The target was a GNAT-family acetyltransferase from the Rhizobium/Agrobacterium group. Its site comprised one face of a helix, the N-terminal segment beside it and a loop near the C terminus.

Target sequence: MLLVPATTADIGDIVELVNKAYRDENPKGGWTDERELLAGPRIGEERLADMIAHENCVVLLCRRYEDAKLIGCVAVKEMEHGMWHLSLLAVDPALQAAGLGRAILTAAEKYVLEREGRSIQITVIGLRKSLLEWYVRRGYAQTGVIEVFPYDDESVGTPLRQDLSLIVLRKSLDRPTSLRSRETYF

The starting design, a 67-residue minibinder: MKYSGEYWIVGDGDIIYVVFTVNHDGDIYFFILEVNLKDFKSKEELEEYLEDKLEEVIRQILEKAKR

Folding the sequences together gives this model.
Amino acid sequence: MLLVPATTADIGDIVELVNKAYRDENPKGGWTDERELLAGPRIGEERLADMIAHENCVVLLCRRYEDAKLIGCVAVKEMEHGMWHLSLLAVDPALQAAGLGRAILTAAEKYVLEREGRSIQITVIGLRKSLLEWYVRRGYAQTGVIEVFPYDDESVGTPLRQDLSLIVLRKSLDRPTSLRSRETYF
Amino acid sequence: MKYSGEYWIVGDGDIIYVVFTVNHDGDIYFFILEVNLKDFKSKEELEEYLEDKLEEVIRQILEKAKR
């Protein structure tokens, strides 16, 4: 499986994957599933095109090597003071039991670290307790900040409740002890 | 041409994922490998396999980068 930055040619695949992971009834019990909280698409093509075009944002695509099927993605955007925002972490719901989400998150963290990022911030809908716990197990800590859910921004979906909130979590990135490093000259 | 490569083991069950990163002249490439731990008799055997895979991944990435 290869991770590559998205281009505008990938928008259709990304929209399909993200909406399947966040909104589709087929992946019952998916860890990113928001069907009880939000209706409609998780992201539209225009919002995604804006993300891909933004110089400080990259969408990393995980494609199966054999057939180039898009099976996962994650977006990271550089903010200020070495902080990056991570969003759109998604895995094909048929594969979520395989731990691929952890691997993609690790790759995103290494991407940020290689660009000298110091921390990653995420926001999670507060009612999504299992997702919050999942990020905590990956080393993310609740900051104590709770952001107002953007009820007037239809690009994130149609709220089915009026008690939504965004819990802000953060992880400090340390340069871990590398298991292996190799330098080769040709 | 100068490159460096690393790998990171992710997971705690029989099926794990190995994240390979390859840095080539400031460009960073990622490869994820699924590994079944039942295929290995020791940690040393696994590490040897991953070292060989890292070299293979590096060659594949460098081949594509020439294009």

All structures and binding effects described here were inferred by computation, not observed.

The binder laid its three-stranded sheet across the target helix, with F30 and I32 forming backbone hydrogen bonds to target L3 and M1. Each design was made from the best so far, the incumbent, and compared with it.

The first design combined Y to E at position 7, F to L at 30 and I to V at 32, and the predicted consequence was a loss of binding. Binder Y7 had rested on target R180, F30 on L3, A107, K110 and Y111, and I32 on M1, A103 and I104. The variant could not be placed reliably, leaving the responsible substitution unclear.

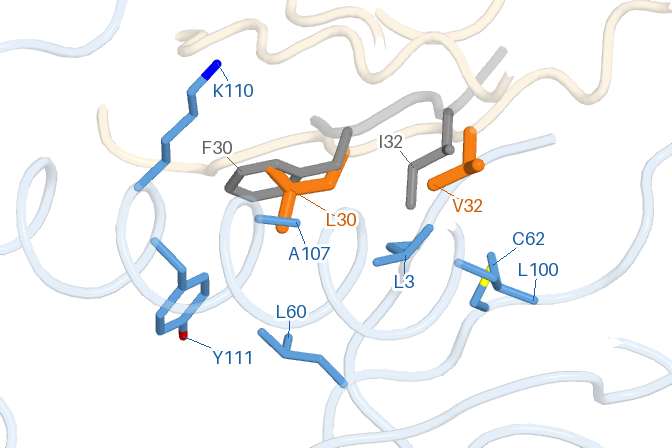
F30L and I32V near target L3, A107 and Y111, with old side chains gray, new ones orange and target residues blue. Throughout, dashed lines are the polar contacts of just the one model drawn; the text goes by what most predictions agree on, which may be fewer bonds.

With Y to F at position 17 and I to Q at 32, the binder was predicted to grip far more loosely than the incumbent. Binder Y17 had covered target M1, G99, L100 and A103. No dependable pose emerged, but a polar amide plausibly suited the hydrophobic surroundings of position 32 poorly.

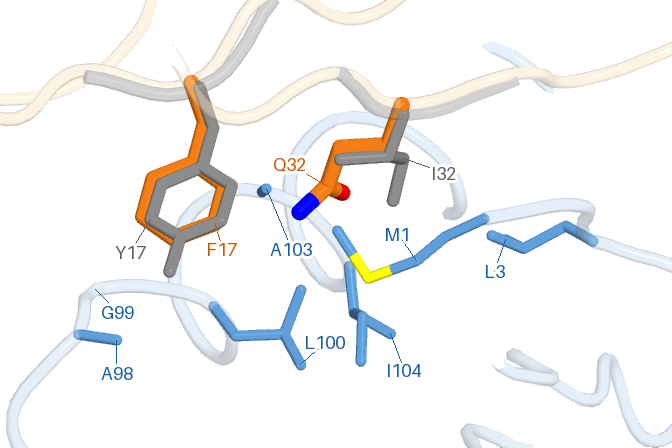
I32Q and Y17F, laid onto the earlier pose, near target M1, L100, A103 and I104.

What I to Q at position 28 and I to Y at 32 did to predicted binding was reduce it sharply. Binder I28 had leaned on target E114. The new arrangement was uncertain, though tyrosine may have been too bulky for the space isoleucine occupied.

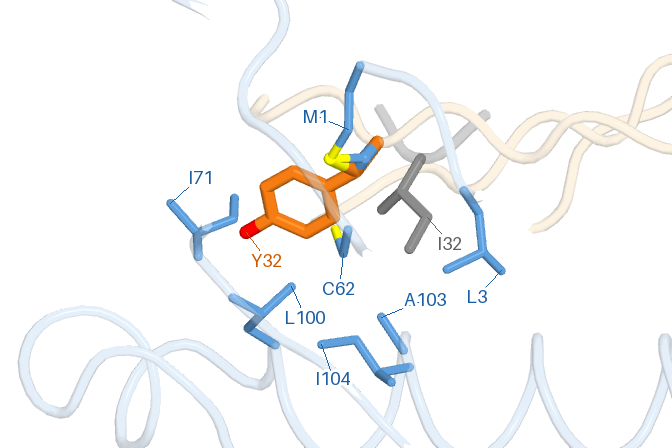
I32Y beside target M1, L3, A103 and I104.

For F to P at position 30 with F to Q at 31, the computed result was a loss, with no trustworthy pose. Proline lacks an amide hydrogen and probably disrupted the backbone pairing with target L3, while glutamine replaced a ring that had lain against target M1 and L2.

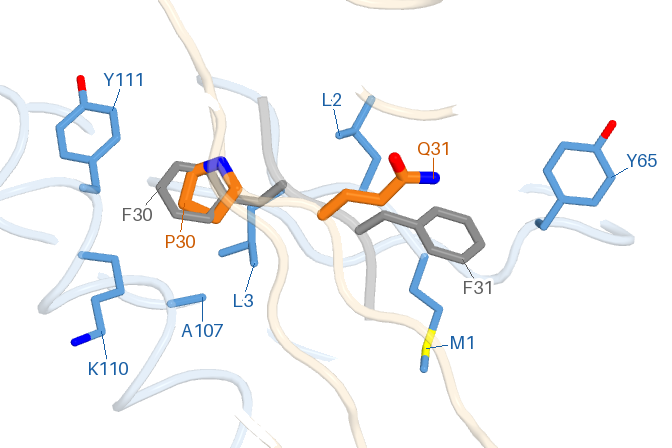
F30P and F31Q near target M1, L2, L3 and Y111.

Once K to I at position 2, W to E at 8 and L to P at 62 were made, the predicted grip was far tighter. Binder W8 had lain against target K110 and P176; E8 formed a salt bridge with K110 and touched L179. Binder I2 kept the contact with target Y185, and position 62 made no lasting contact before or after. Charge pairing was the likeliest explanation, though it was not isolated. This design became the incumbent.

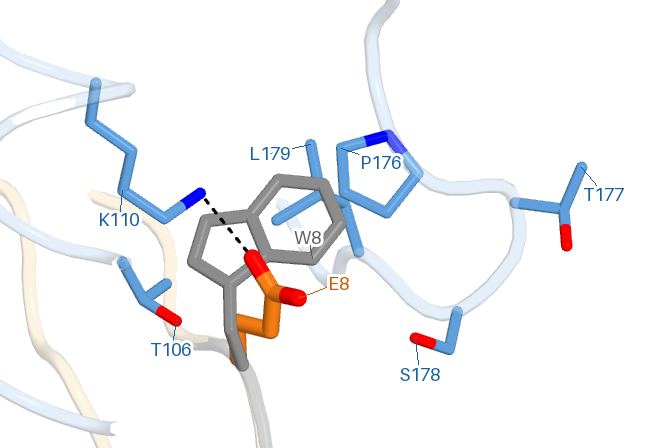
W8E among target K110, P176 and L179.

E to Q at position 6, Y to D at 17 and E to S at 47 cut predicted binding steeply and left the pose unresolved. Binder E6 had touched target L179 and S181, and E47 had only grazed R180. I suspect position 17 most, since a small charged group replaced a ring covering the nonpolar patch around target L100.

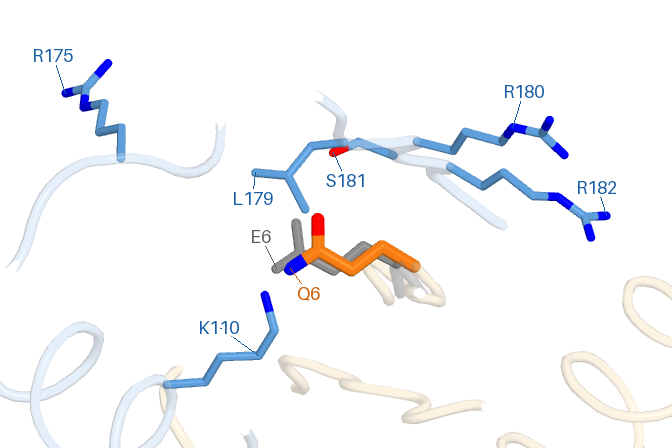
E6Q near target K110, L179 and S181.

The modelled consequence of G to S at position 5 and T to I at 21 was a large loss. Binder I21 sat more fully against target K110 than threonine had, but S5 lost glycine's backbone hydrogen bond to R182 and only brushed S181. Binder Y17, F30 and I32 also lost their respective contacts with target M1, A107 and L100, suggesting that the sheet sat less snugly.

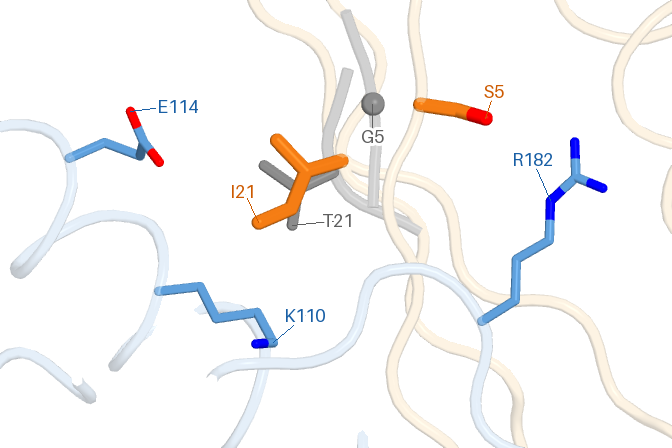
G5S and T21I with target K110, E114 and R182.

With F to L at position 30 and F to Y at 31, the binder was expected to hold more tightly. Binder L30 kept the backbone bond to target L3 and the contacts with A107 and Y111, giving up K110. Binder Y31 lay on target M1 and L2, where phenylalanine had touched L2 and Y65. Nearby, binder T21 settled against K110 and E114, and N23 hydrogen-bonded to E114, perhaps because the smaller leucine let the sheet reseat. Both substitutions were kept. Leucine's acceptability here shifted suspicion in the first design toward positions 7 and 32.

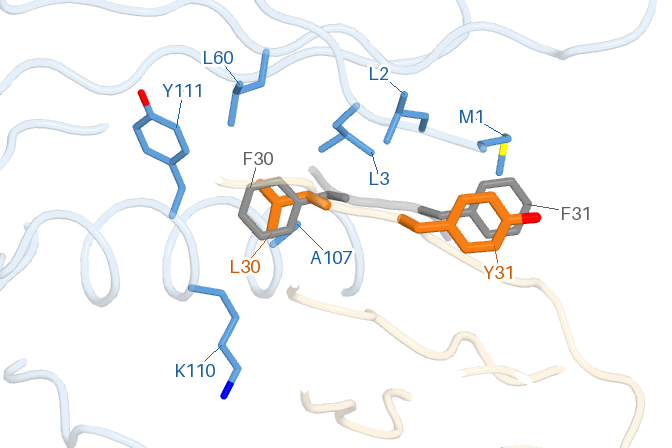
F30L and F31Y against target M1, L2, L3, A107 and Y111.

E to P at position 6, E to R at 47 and E to Y at 51 reduced predicted binding. Binder E6 had by now formed a salt bridge with target K110. Proline offered K110 a backbone hydrogen bond instead, the pose shifted, and E8 lost its bridge too. Binder R47 found no steady partner and Y51 skimmed target Y185. Losing the charge pairing plausibly accounted for the decline.

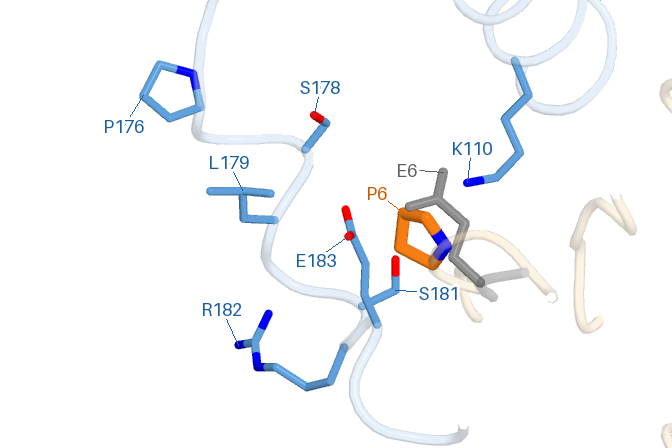
E6P near target K110 and S181.

For D to N at position 12, N to H at 23 and K to F at 43, the prediction was a loss. Binder H23 preserved the hydrogen bond to target E114 and also rested against it, while positions 12 and 43 stayed clear of the target. The bridge from binder E6 to K110 disappeared, but the local contacts offered no obvious cause.

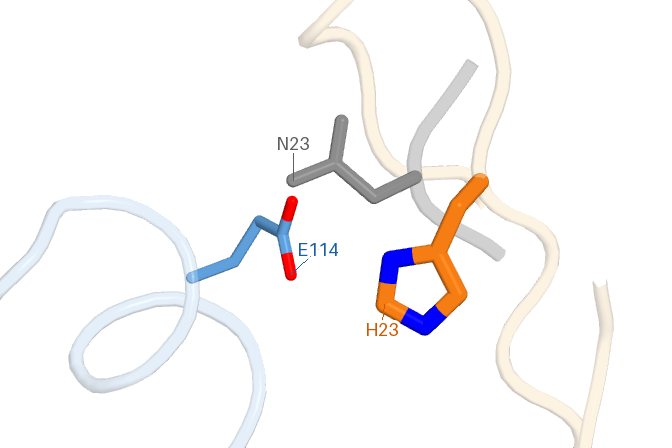
N23H beside target E114.

After E to I at position 8, D to L at 12 and L to A at 54, the modelled grip was much looser. Binder I8 touched target T106 and K110 but could not form a salt bridge; the pose moved, and binder N23 lost its bond to E114. This again argued for an acid at 8, although the other substitutions, both off the interface, could have disturbed the binder's fold.

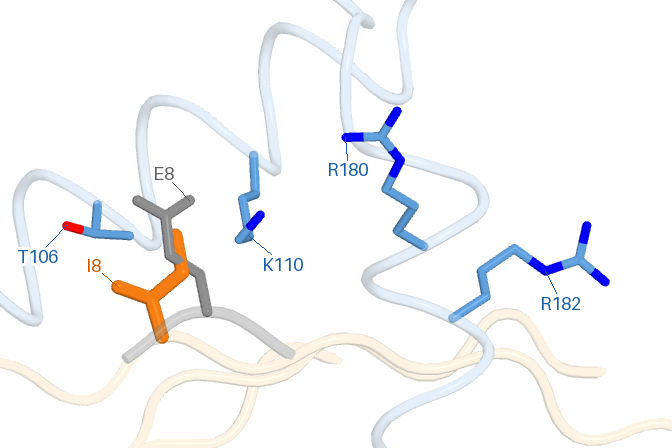
E8I near target T106 and K110.

Y to F at position 7, T to I at 21 and Y to F at 31 lowered predicted affinity. Each removed a hydroxyl. Binder F7 lost tyrosine's contact with target L179, and F31 kept L2 but lost M1. Binder I21 touched K110 and E114 as threonine had, though a wholly nonpolar group may have suited those charged neighbours less well.

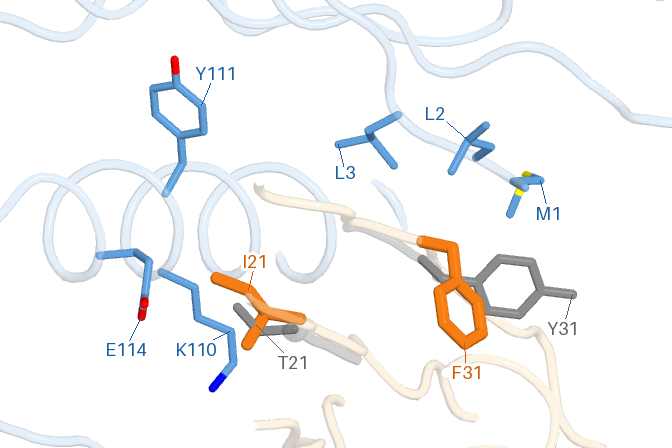
T21I and Y31F with target M1, L2, K110 and E114.

The computed effect of L to V at position 30 and I to A at 32 was a large loss, and no credible pose remained. Binder L30 had reached target A107 and Y111, and I32 had reached L3, A103 and I104. Shortening both probably left the hydrophobic centre underfilled.

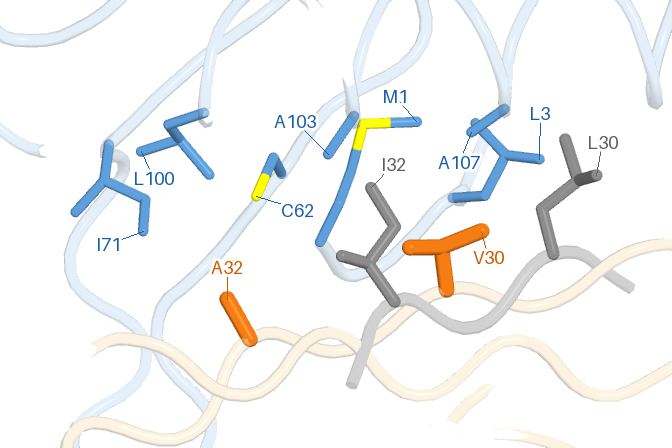
L30V and I32A near target L3, A103 and A107.

With V to M at position 10 and S to G at 42, the binder was predicted to hold far more weakly. Binder M10 touched the same target residues as valine, R102, A103 and T106, and position 42 remained off the interface. Binder E8, T21 and I28 lost close contact with target K110, E114 and R115, respectively. The longer methionine may have levered the sheet, but the contacts did not explain so large a drop.

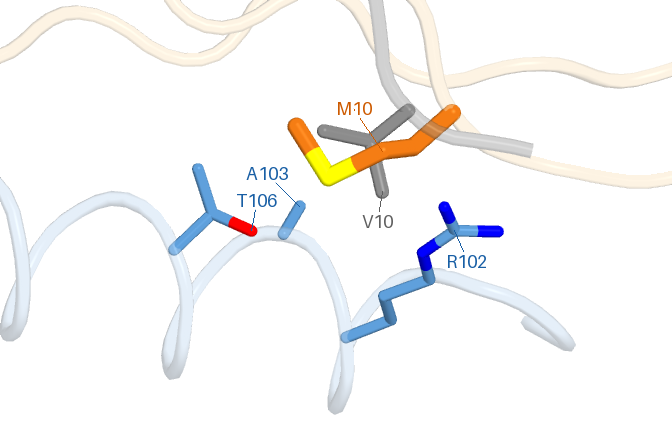
V10M against target R102, A103 and T106.

S to T at position 4, G to A at 5 and P to M at 62 improved predicted binding. Previously without steady contacts, positions 4 and 5 now brushed target S181 and R182, while binder M1 and Y3 gained contacts with target F186 and R182. Binder M62 stayed off the target, but removing a helical proline may have steadied the fold, and threonine generally suits strands. All three substitutions were carried forward.

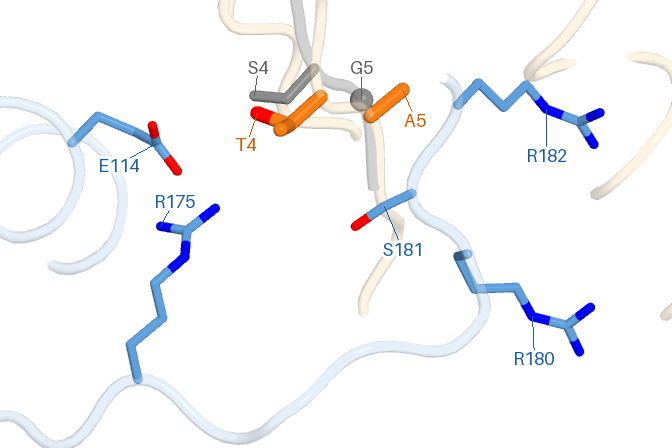
G5A and S4T near target E114, R180, S181 and R182.

For M to H at position 1 and K to Y at 64, the predicted consequence was a gain. Binder H1 gave up methionine's contact with target F186. Binder Y64, however, lay against target L2 and V4, where lysine had made no lasting contact, and binder I61 joined it on L2. This added hydrophobic cover probably outweighed the contacts lost, including a salt bridge from binder E51 to target R180. Both substitutions were retained.

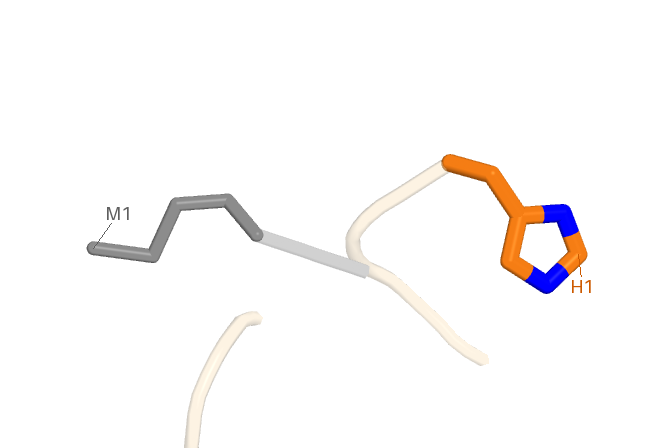
The M1H site, with the old binder laid onto the new pose and no target residue close enough to draw.

That design was the best overall, with a confidently modelled interface and far better predicted binding than the start. It carried the substitutions M1H, K2I, S4T, G5A, W8E, F30L, F31Y, L62M and K64Y.

Final sequence: HIYTAEYEIVGDGDIIYVVFTVNHDGDIYLYILEVNLKDFKSKEELEEYLEDKLEEVIRQIMEYAKR

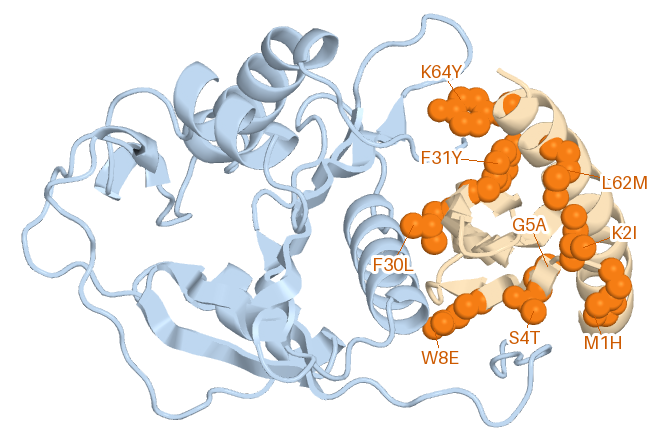
The final complex, with the target pale blue, the binder pale orange and side chains that differ from the start as orange spheres.

Taken together, the predictions favored a binder strand paired with the backbone of target M1 and L3, with leucine at 30 and isoleucine at 32 filling the hydrophobic surface of L3, A103, I104, A107 and Y111. Binder V10, Y17 and V19 covered the adjoining surface from target G99 to A107. At the edges, the predictions favored acids at binder positions 6 and 8 for target K110, small polar residues at 21 and 23 for E114, and tyrosines at 31 and 64 over the target's N-terminal residues.

They disfavored proline in the pairing strand, smaller, polar or aromatic replacements at 32, aspartate at 17, methionine at 10, isoleucine at 21 and removal of the acids facing target K110. Because substitutions always came in groups, each preference remained an inference, best supported where it recurred, as with keeping isoleucine at binder position 32.